The starting design is a 72-residue minibinder that rests three of its four helices against a putative lambda repressor-like DNA-binding protein from Thiomonas. Every structure and binding effect described here is computed rather than measured.

Target: MARKNNSMNATTHEAPAPITHWSGNFDKTQAHRPGGLLMAALVQCASERGQSMHEMAEAIGYSYPYLNLLIAGTRRVDQISDDFAQACALYLRVPRMTVLQLAGRIRPQDLFEPDLFHARALEPAMRFVAEDIMWGHLLTAELRASKAETQYCIVKLYEAATGKTLLPMELQARTLAREVHAMKRQLVKRRAALKRTQDSTAN

Starting binder: MSLDELFDEFVDEMRERARRGDSYAKLFLIGYKIFKEKQDPRVLRLLLMIIIGSGDYDAASKAFNIVKKYYS

Modelled complex:
Amino acid sequence: MARKNNSMNATTHEAPAPITHWSGNFDKTQAHRPGGLLMAALVQCASERGQSMHEMAEAIGYSYPYLNLLIAGTRRVDQISDDFAQACALYLRVPRMTVLQLAGRIRPQDLFEPDLFHARALEPAMRFVAEDIMWGHLLTAELRASKAETQYCIVKLYEAATGKTLLPMELQARTLAREVHAMKRQLVKRRAALKRTQDSTAN
Amino acid sequence: MSLDELFDEFVDEMRERARRGDSYAKLFLIGYKIFKEKQDPRVLRLLLMIIIGSGDYDAASKAFNIVKKYYS
């Protein structure tokens, strides 16, 4: 029978000096994948604590094979559960929202589903900010053409700085998004029914 | 290293990038000024999103370390 203290000999590993937080040493292979920043942060934190990947998985409370699927990119990090996100937050000692940001689960367009609504809400807001005397000089062409996530940040910073309200209220956006989701589901059902009719007549 | 020291080093890096025309660094610096004035963690959340959105993974690692220290 293996002795229970064999894992205690792992405590004699003299961990090298902590990785400096200034190096920016996220594993680029990890970071490039969707949600890879979360996995890179977990690996970095385990390294800083002198933990093996198995020890990290135990501390998070999830199986190592599950985490390895996320690390390898064969399971989508941007679709992690709220429970997994909370467990990561406790391990990393950051709010759950930070975990969701690193995982790519929280994006501005999730407030305005579908993509059409986020473009309609963000475009006039960005135009308003760009025409502001002070902020217009600060918004380069790159920022004006940025992804919705960045445009959302620009508008929210502007609102924080000025007190103005440019984006629709969250409740109104969610209500509208639910109606469009219902419509999209009906369109999918219609396409499936038409396909079955076509298959029948092709006989 | 203290939170202020982490922020100062990162902000100095962003100032240098802004001098070279990096639009995301310029936006970060505007948001940092707002963060200092309001001390609102919701603004800190926006700062992290800005750096994530830049696609610079080394900067994202440094920004995450700032967030981690803020909540430690």

Binder helix 2 covers target Trp135, Leu143 and Leu157, helix 3 meets target Gln101 and Cys153, and helix 4 lies over target Phe26 and Val94. Each candidate makes substitutions in the reference, the best binder so far.

Problem: Do tyrosine 24 to serine and lysine 68 to threonine reduce predicted affinity?

Solution: Yes, sharply. In the reference, Tyr24 lies against target Glu142, Leu143 and Thr150, while Lys68 forms a salt bridge with target Glu48. Shorter side chains plausibly forfeit these interactions, but the candidate cannot be placed reliably.

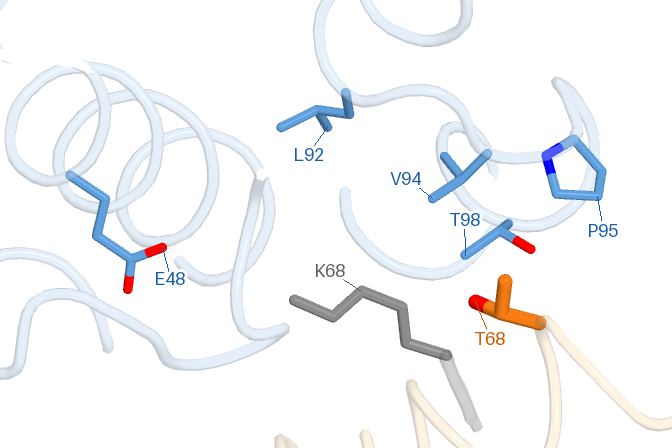
Lysine 68 (old, gray) to threonine (new, orange), with target Glu48 and Val94 in blue. Each close-up shows one of several predicted models, with close polar atoms joined by dashes; the text follows the consensus of the predictions, so the two can differ.

Problem: Is the candidate with methionine 1 to tyrosine and leucine 27 to tyrosine predicted to be the better binder?

Solution: No, it is predicted worse. Binder Met1 originally touches target Trp22, and Leu27 nestles among target Leu143, Ile154 and Leu157. A tyrosine may crowd that hydrophobic patch, though the new pose is uncertain.

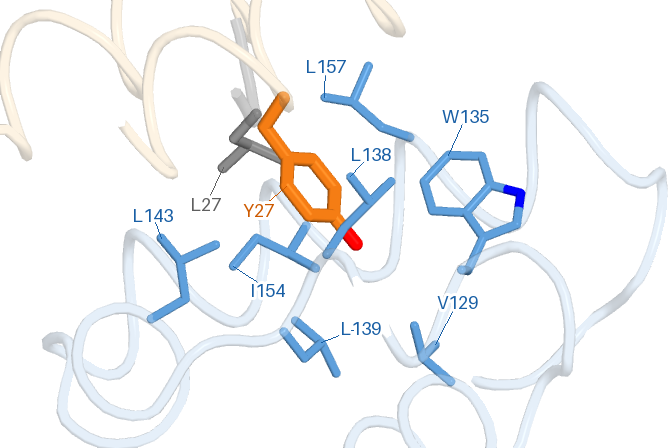
Leucine 27 to tyrosine, with target Leu143, Ile154 and Leu157.

Problem: In which direction do leucine 48 to alanine and lysine 68 to glutamate push predicted binding?

Solution: Downward. Ala48 loses leucine's contact with target Gln101. The binder sits differently, with position 68 leaving target Glu48 for target Lys184, perhaps because the two glutamates would repel.

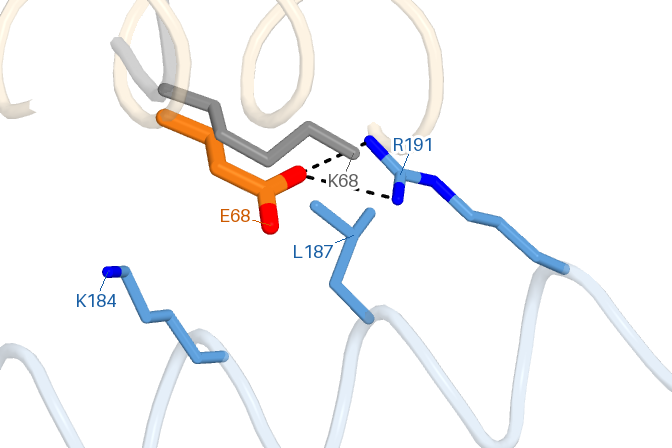
Lysine 68 to glutamate, with target Lys184, Leu187 and Arg191, the old binder overlaid on the new pose.

Problem: Can serine 23 to valine and serine 61 to methionine be regarded as beneficial for engaging the target?

Solution: No, they are predicted to be about neutral, so the reference stays. Val23 cannot make serine's hydrogen bonds to target Thr140 and Glu142, but the pose shifts and binder Lys26 engages both, possibly compensating. Position 61 trades target Gly24 and Phe26 for Leu37, Ala40 and Ala41.

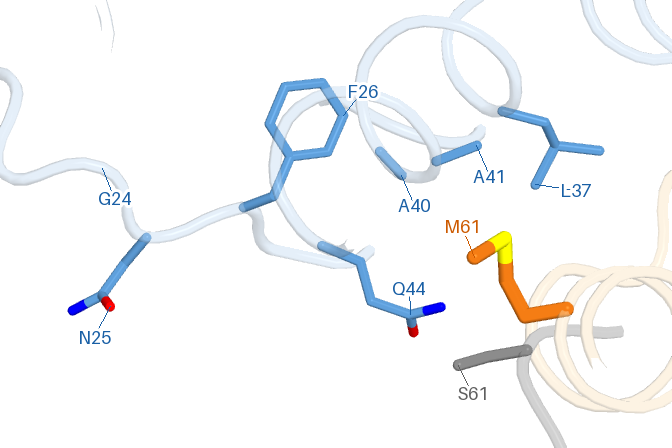
Serine 61 to methionine, with target Phe26, Leu37, Ala40 and Ala41.

Problem: Does arginine 42 to glutamate improve complementarity with the target?

Solution: Yes, predicted binding improves greatly, and this becomes the reference. Neither side chain, early in helix 3, touches the target steadily, so contacts do not explain the gain. A longer-range benefit of reversing the charge is one possibility.

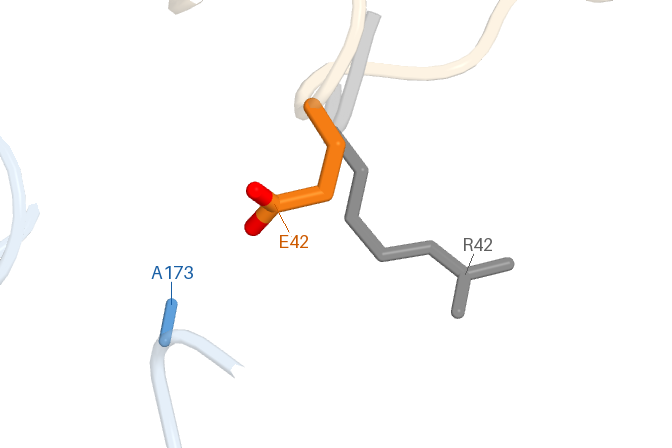
Arginine 42 to glutamate, with target Ala173.

Problem: Serine 23 to arginine with serine 61 to tryptophan: keep or toss?

Solution: Toss; predicted binding is far worse. Arg23 gives up the hydrogen bonds to target Thr140 and Glu142 and brings positive charge near target Lys147. Trp61 exchanges hydrogen bonds to the target backbone at Gly24 and Asn25 for one at Thr20. Repulsion and bulk may both contribute to the accompanying shift in pose.

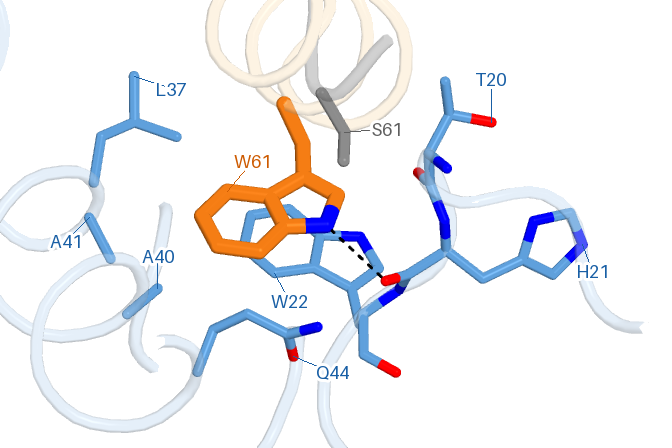
Serine 61 to tryptophan, with target Thr20, Trp22 and Leu37.

Problem: Do leucine 46 to glutamine and phenylalanine 64 to aspartate reduce predicted affinity?

Solution: Yes, severely. Binder Phe64 fills a hydrophobic pocket lined by target Phe26, Ala41, Leu92, Val94 and Leu102. In the shifted pose, Asp64 only grazes target Trp22, probably because burying a charge is costly. Gln46 retains target Cys153 and Lys156 but loses Leu157.

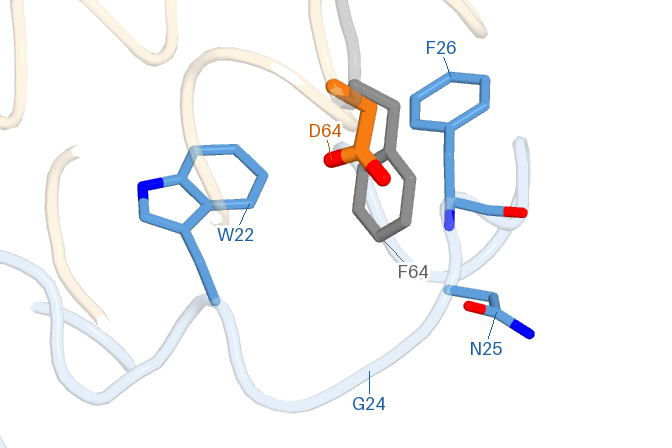
Phenylalanine 64 to aspartate, with target Trp22 and Phe26, the old binder overlaid on the new pose.

Problem: Is the candidate with lysine 38 to tyrosine and asparagine 65 to histidine predicted to bind better?

Solution: No, far worse. Position 38 goes from brushing target Ala160 to meeting target Lys189, while position 65 stays marginal. The cost may lie elsewhere: binder Ser23 and Ser61 lose hydrogen bonds to target Glu142 and Gly24, and binder Ile34 leaves target Trp135.

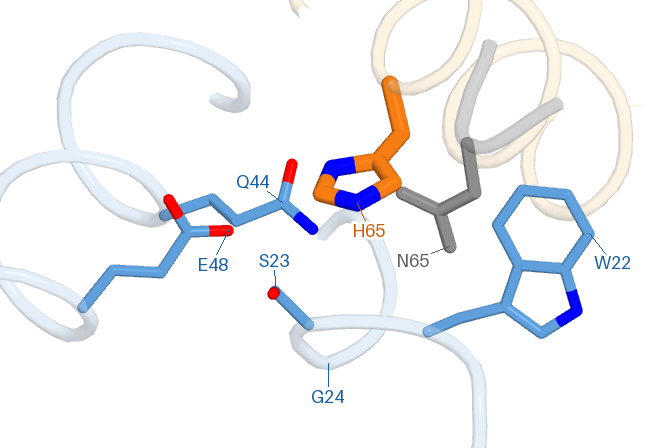
Asparagine 65 to histidine, with target Ser23, Gly24 and Glu48.

Problem: Which way do leucine 46 to aspartate and tyrosine 71 to phenylalanine move predicted binding?

Solution: Steeply downward, with no dependable pose. In the reference, Leu46 contacts target Cys153, Lys156 and Leu157, and Tyr71 rests on target Val94 and Pro95. A charge in leucine's largely nonpolar site seems more damaging than a lost hydroxyl, but neither substitution is tested alone.

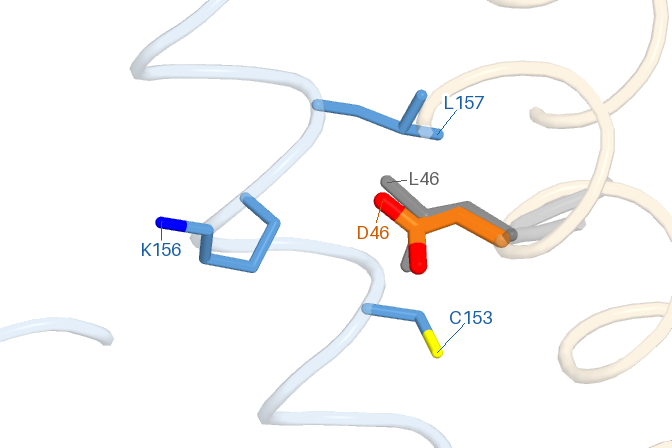
Leucine 46 to aspartate, with target Cys153, Lys156 and Leu157.

Problem: Are tyrosine 24 to serine and glycine 31 to glutamate beneficial for engaging the target?

Solution: No, they are predicted to be highly detrimental. Serine removes the ring lying against target Glu142 and Thr150, while glutamate adds bulk and charge where glycine skims target Leu157. Either could unseat helix 2, although no trustworthy pose shows how.

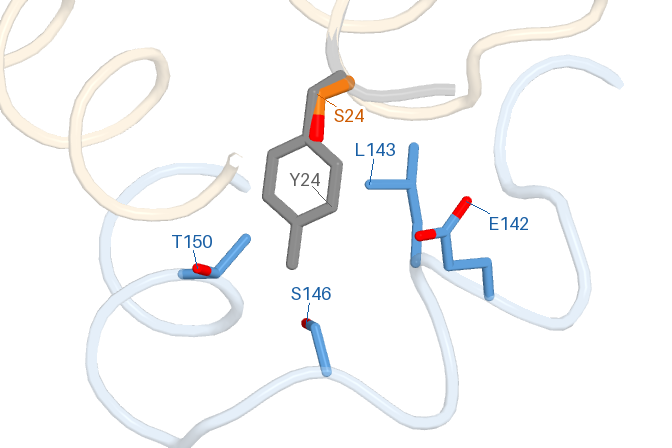
Tyrosine 24 to serine, with target Glu142 and Thr150, the candidate overlaid on the earlier pose.

Problem: Do arginine 45 to histidine and aspartate 58 to glycine improve complementarity at the interface?

Solution: Yes, predicted binding improves greatly, and both carry forward. Like arginine, His45 hydrogen-bonds to target Gln101, but it also bonds to target Thr98 and touches Pro95 and Met183, suggesting that the compact ring fits better. Position 58 leaves target Asn25 and only brushes Trp22. Binder Asp40 gains a salt bridge with target Lys184. The credit belongs to the pair.

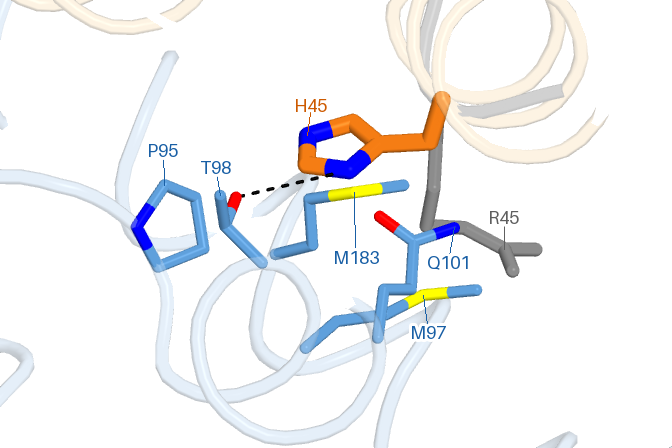
Arginine 45 to histidine, with target Thr98, Gln101 and Met183, the old binder overlaid on the new pose.

Problem: Isoleucine 34 to methionine with tyrosine 70 to isoleucine: keep or toss?

Solution: Toss; predicted binding falls sharply. Met34 keeps target Leu157 and Ala161 and adds Ala160, but Ile70 loses tyrosine's contact with target Leu187. Binder His45 also loses a hydrogen bond to target Gln101, and these losses may outweigh the extra packing.

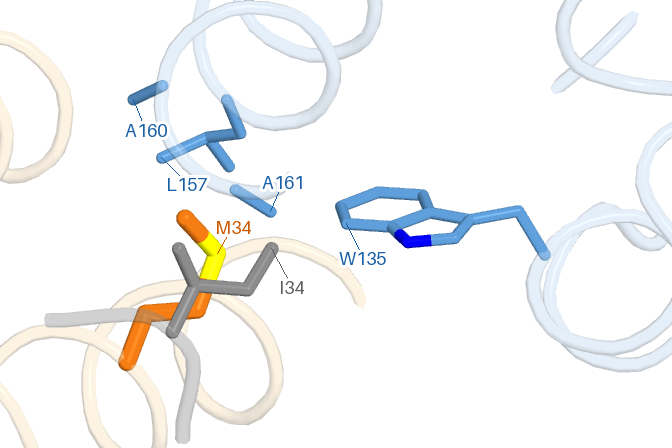
Isoleucine 34 to methionine, with target Leu157, Ala160 and Ala161.

Problem: Do glycine 53 to leucine and tyrosine 57 to valine reduce predicted affinity?

Solution: No, they raise it, and both join the reference. Where glycine scarcely reaches target Thr150, Leu53 meets target Ile106 and Glu149, plausibly filling empty space. Val57 retains target Ala31 and His32 while exchanging Leu37 for Phe26 and Lys28. Their separate contributions are unknown.

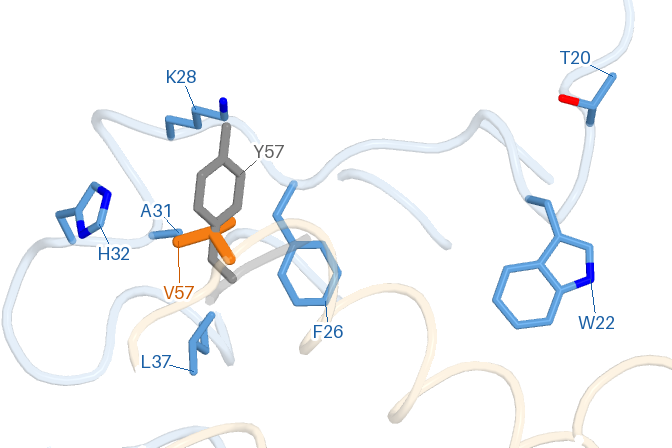
Tyrosine 57 to valine, with target Phe26, Lys28, Ala31 and His32.

Problem: Is the lysine 62 to serine candidate predicted to be the better binder?

Solution: No, it is predicted comparable and is not adopted. Ser62 still touches target Trp22 and adds hydrogen bonding to target Ser23. Losses elsewhere, including binder Asp40's salt bridge with target Lys184, may cancel the gain.

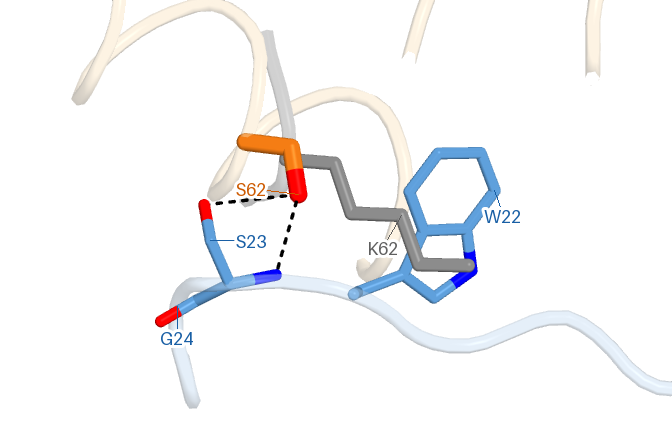
Lysine 62 to serine, with target Trp22, Ser23 and Gly24.

Problem: In which direction does methionine 49 to phenylalanine push predicted binding?

Solution: Downward. Met49 lies against target Ile106 and Cys153; Phe49 keeps the former but leaves the latter for target Gln101, Arg107, Pro108 and Leu111. The rigid ring may disturb its neighbours, since binder Leu53 loses target Ile106 and binder Asp40 loses its salt bridge.

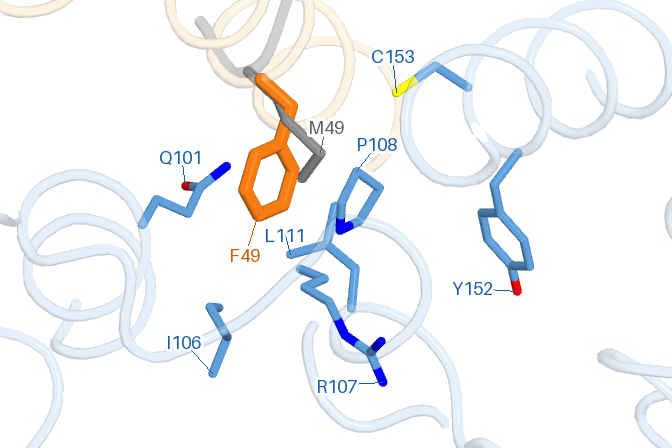
Methionine 49 to phenylalanine, with target Ile106, Leu111 and Cys153.

The best design, predicted to bind far better than the start, combines arginine 42 to glutamate, arginine 45 to histidine, glycine 53 to leucine, tyrosine 57 to valine and aspartate 58 to glycine.

Final binder: MSLDELFDEFVDEMRERARRGDSYAKLFLIGYKIFKEKQDPEVLHLLLMIIILSGDVGAASKAFNIVKKYYS

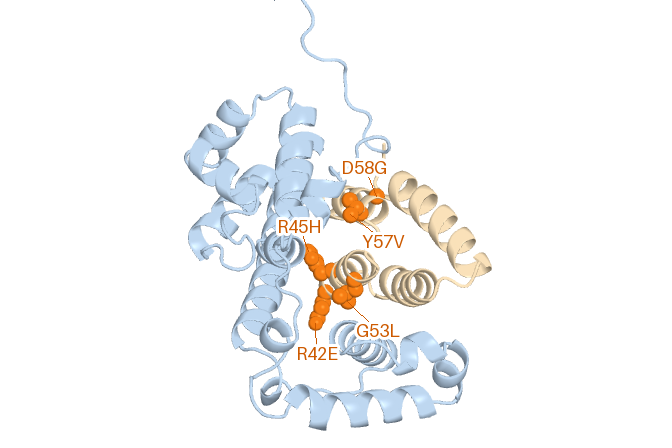
The final complex, with the target pale blue, the binder pale orange and side chains that differ from the start as orange spheres.

The predictions favor a hydrophobic binder face: Leu27, Ile34 and Leu46 around target Leu157, flexible Met49 and Leu53 at target Ile106, Val57 beside target Phe26, and aromatic Phe64 in its pocket. Around this face they favor hydrogen bonding from compact binder Ser23, His45 and Ser61, and tyrosines at 24 and 70. Charges are complementary in the final model, where binder Asp40 and Glu42 pair with target Lys184, and binder Lys68 with target Glu48.

Judging mostly from paired substitutions, the predictions disfavor acids at binder positions 31, 46, 64 and 68, positive charge at 23, and large rings at 27, 49 and 61.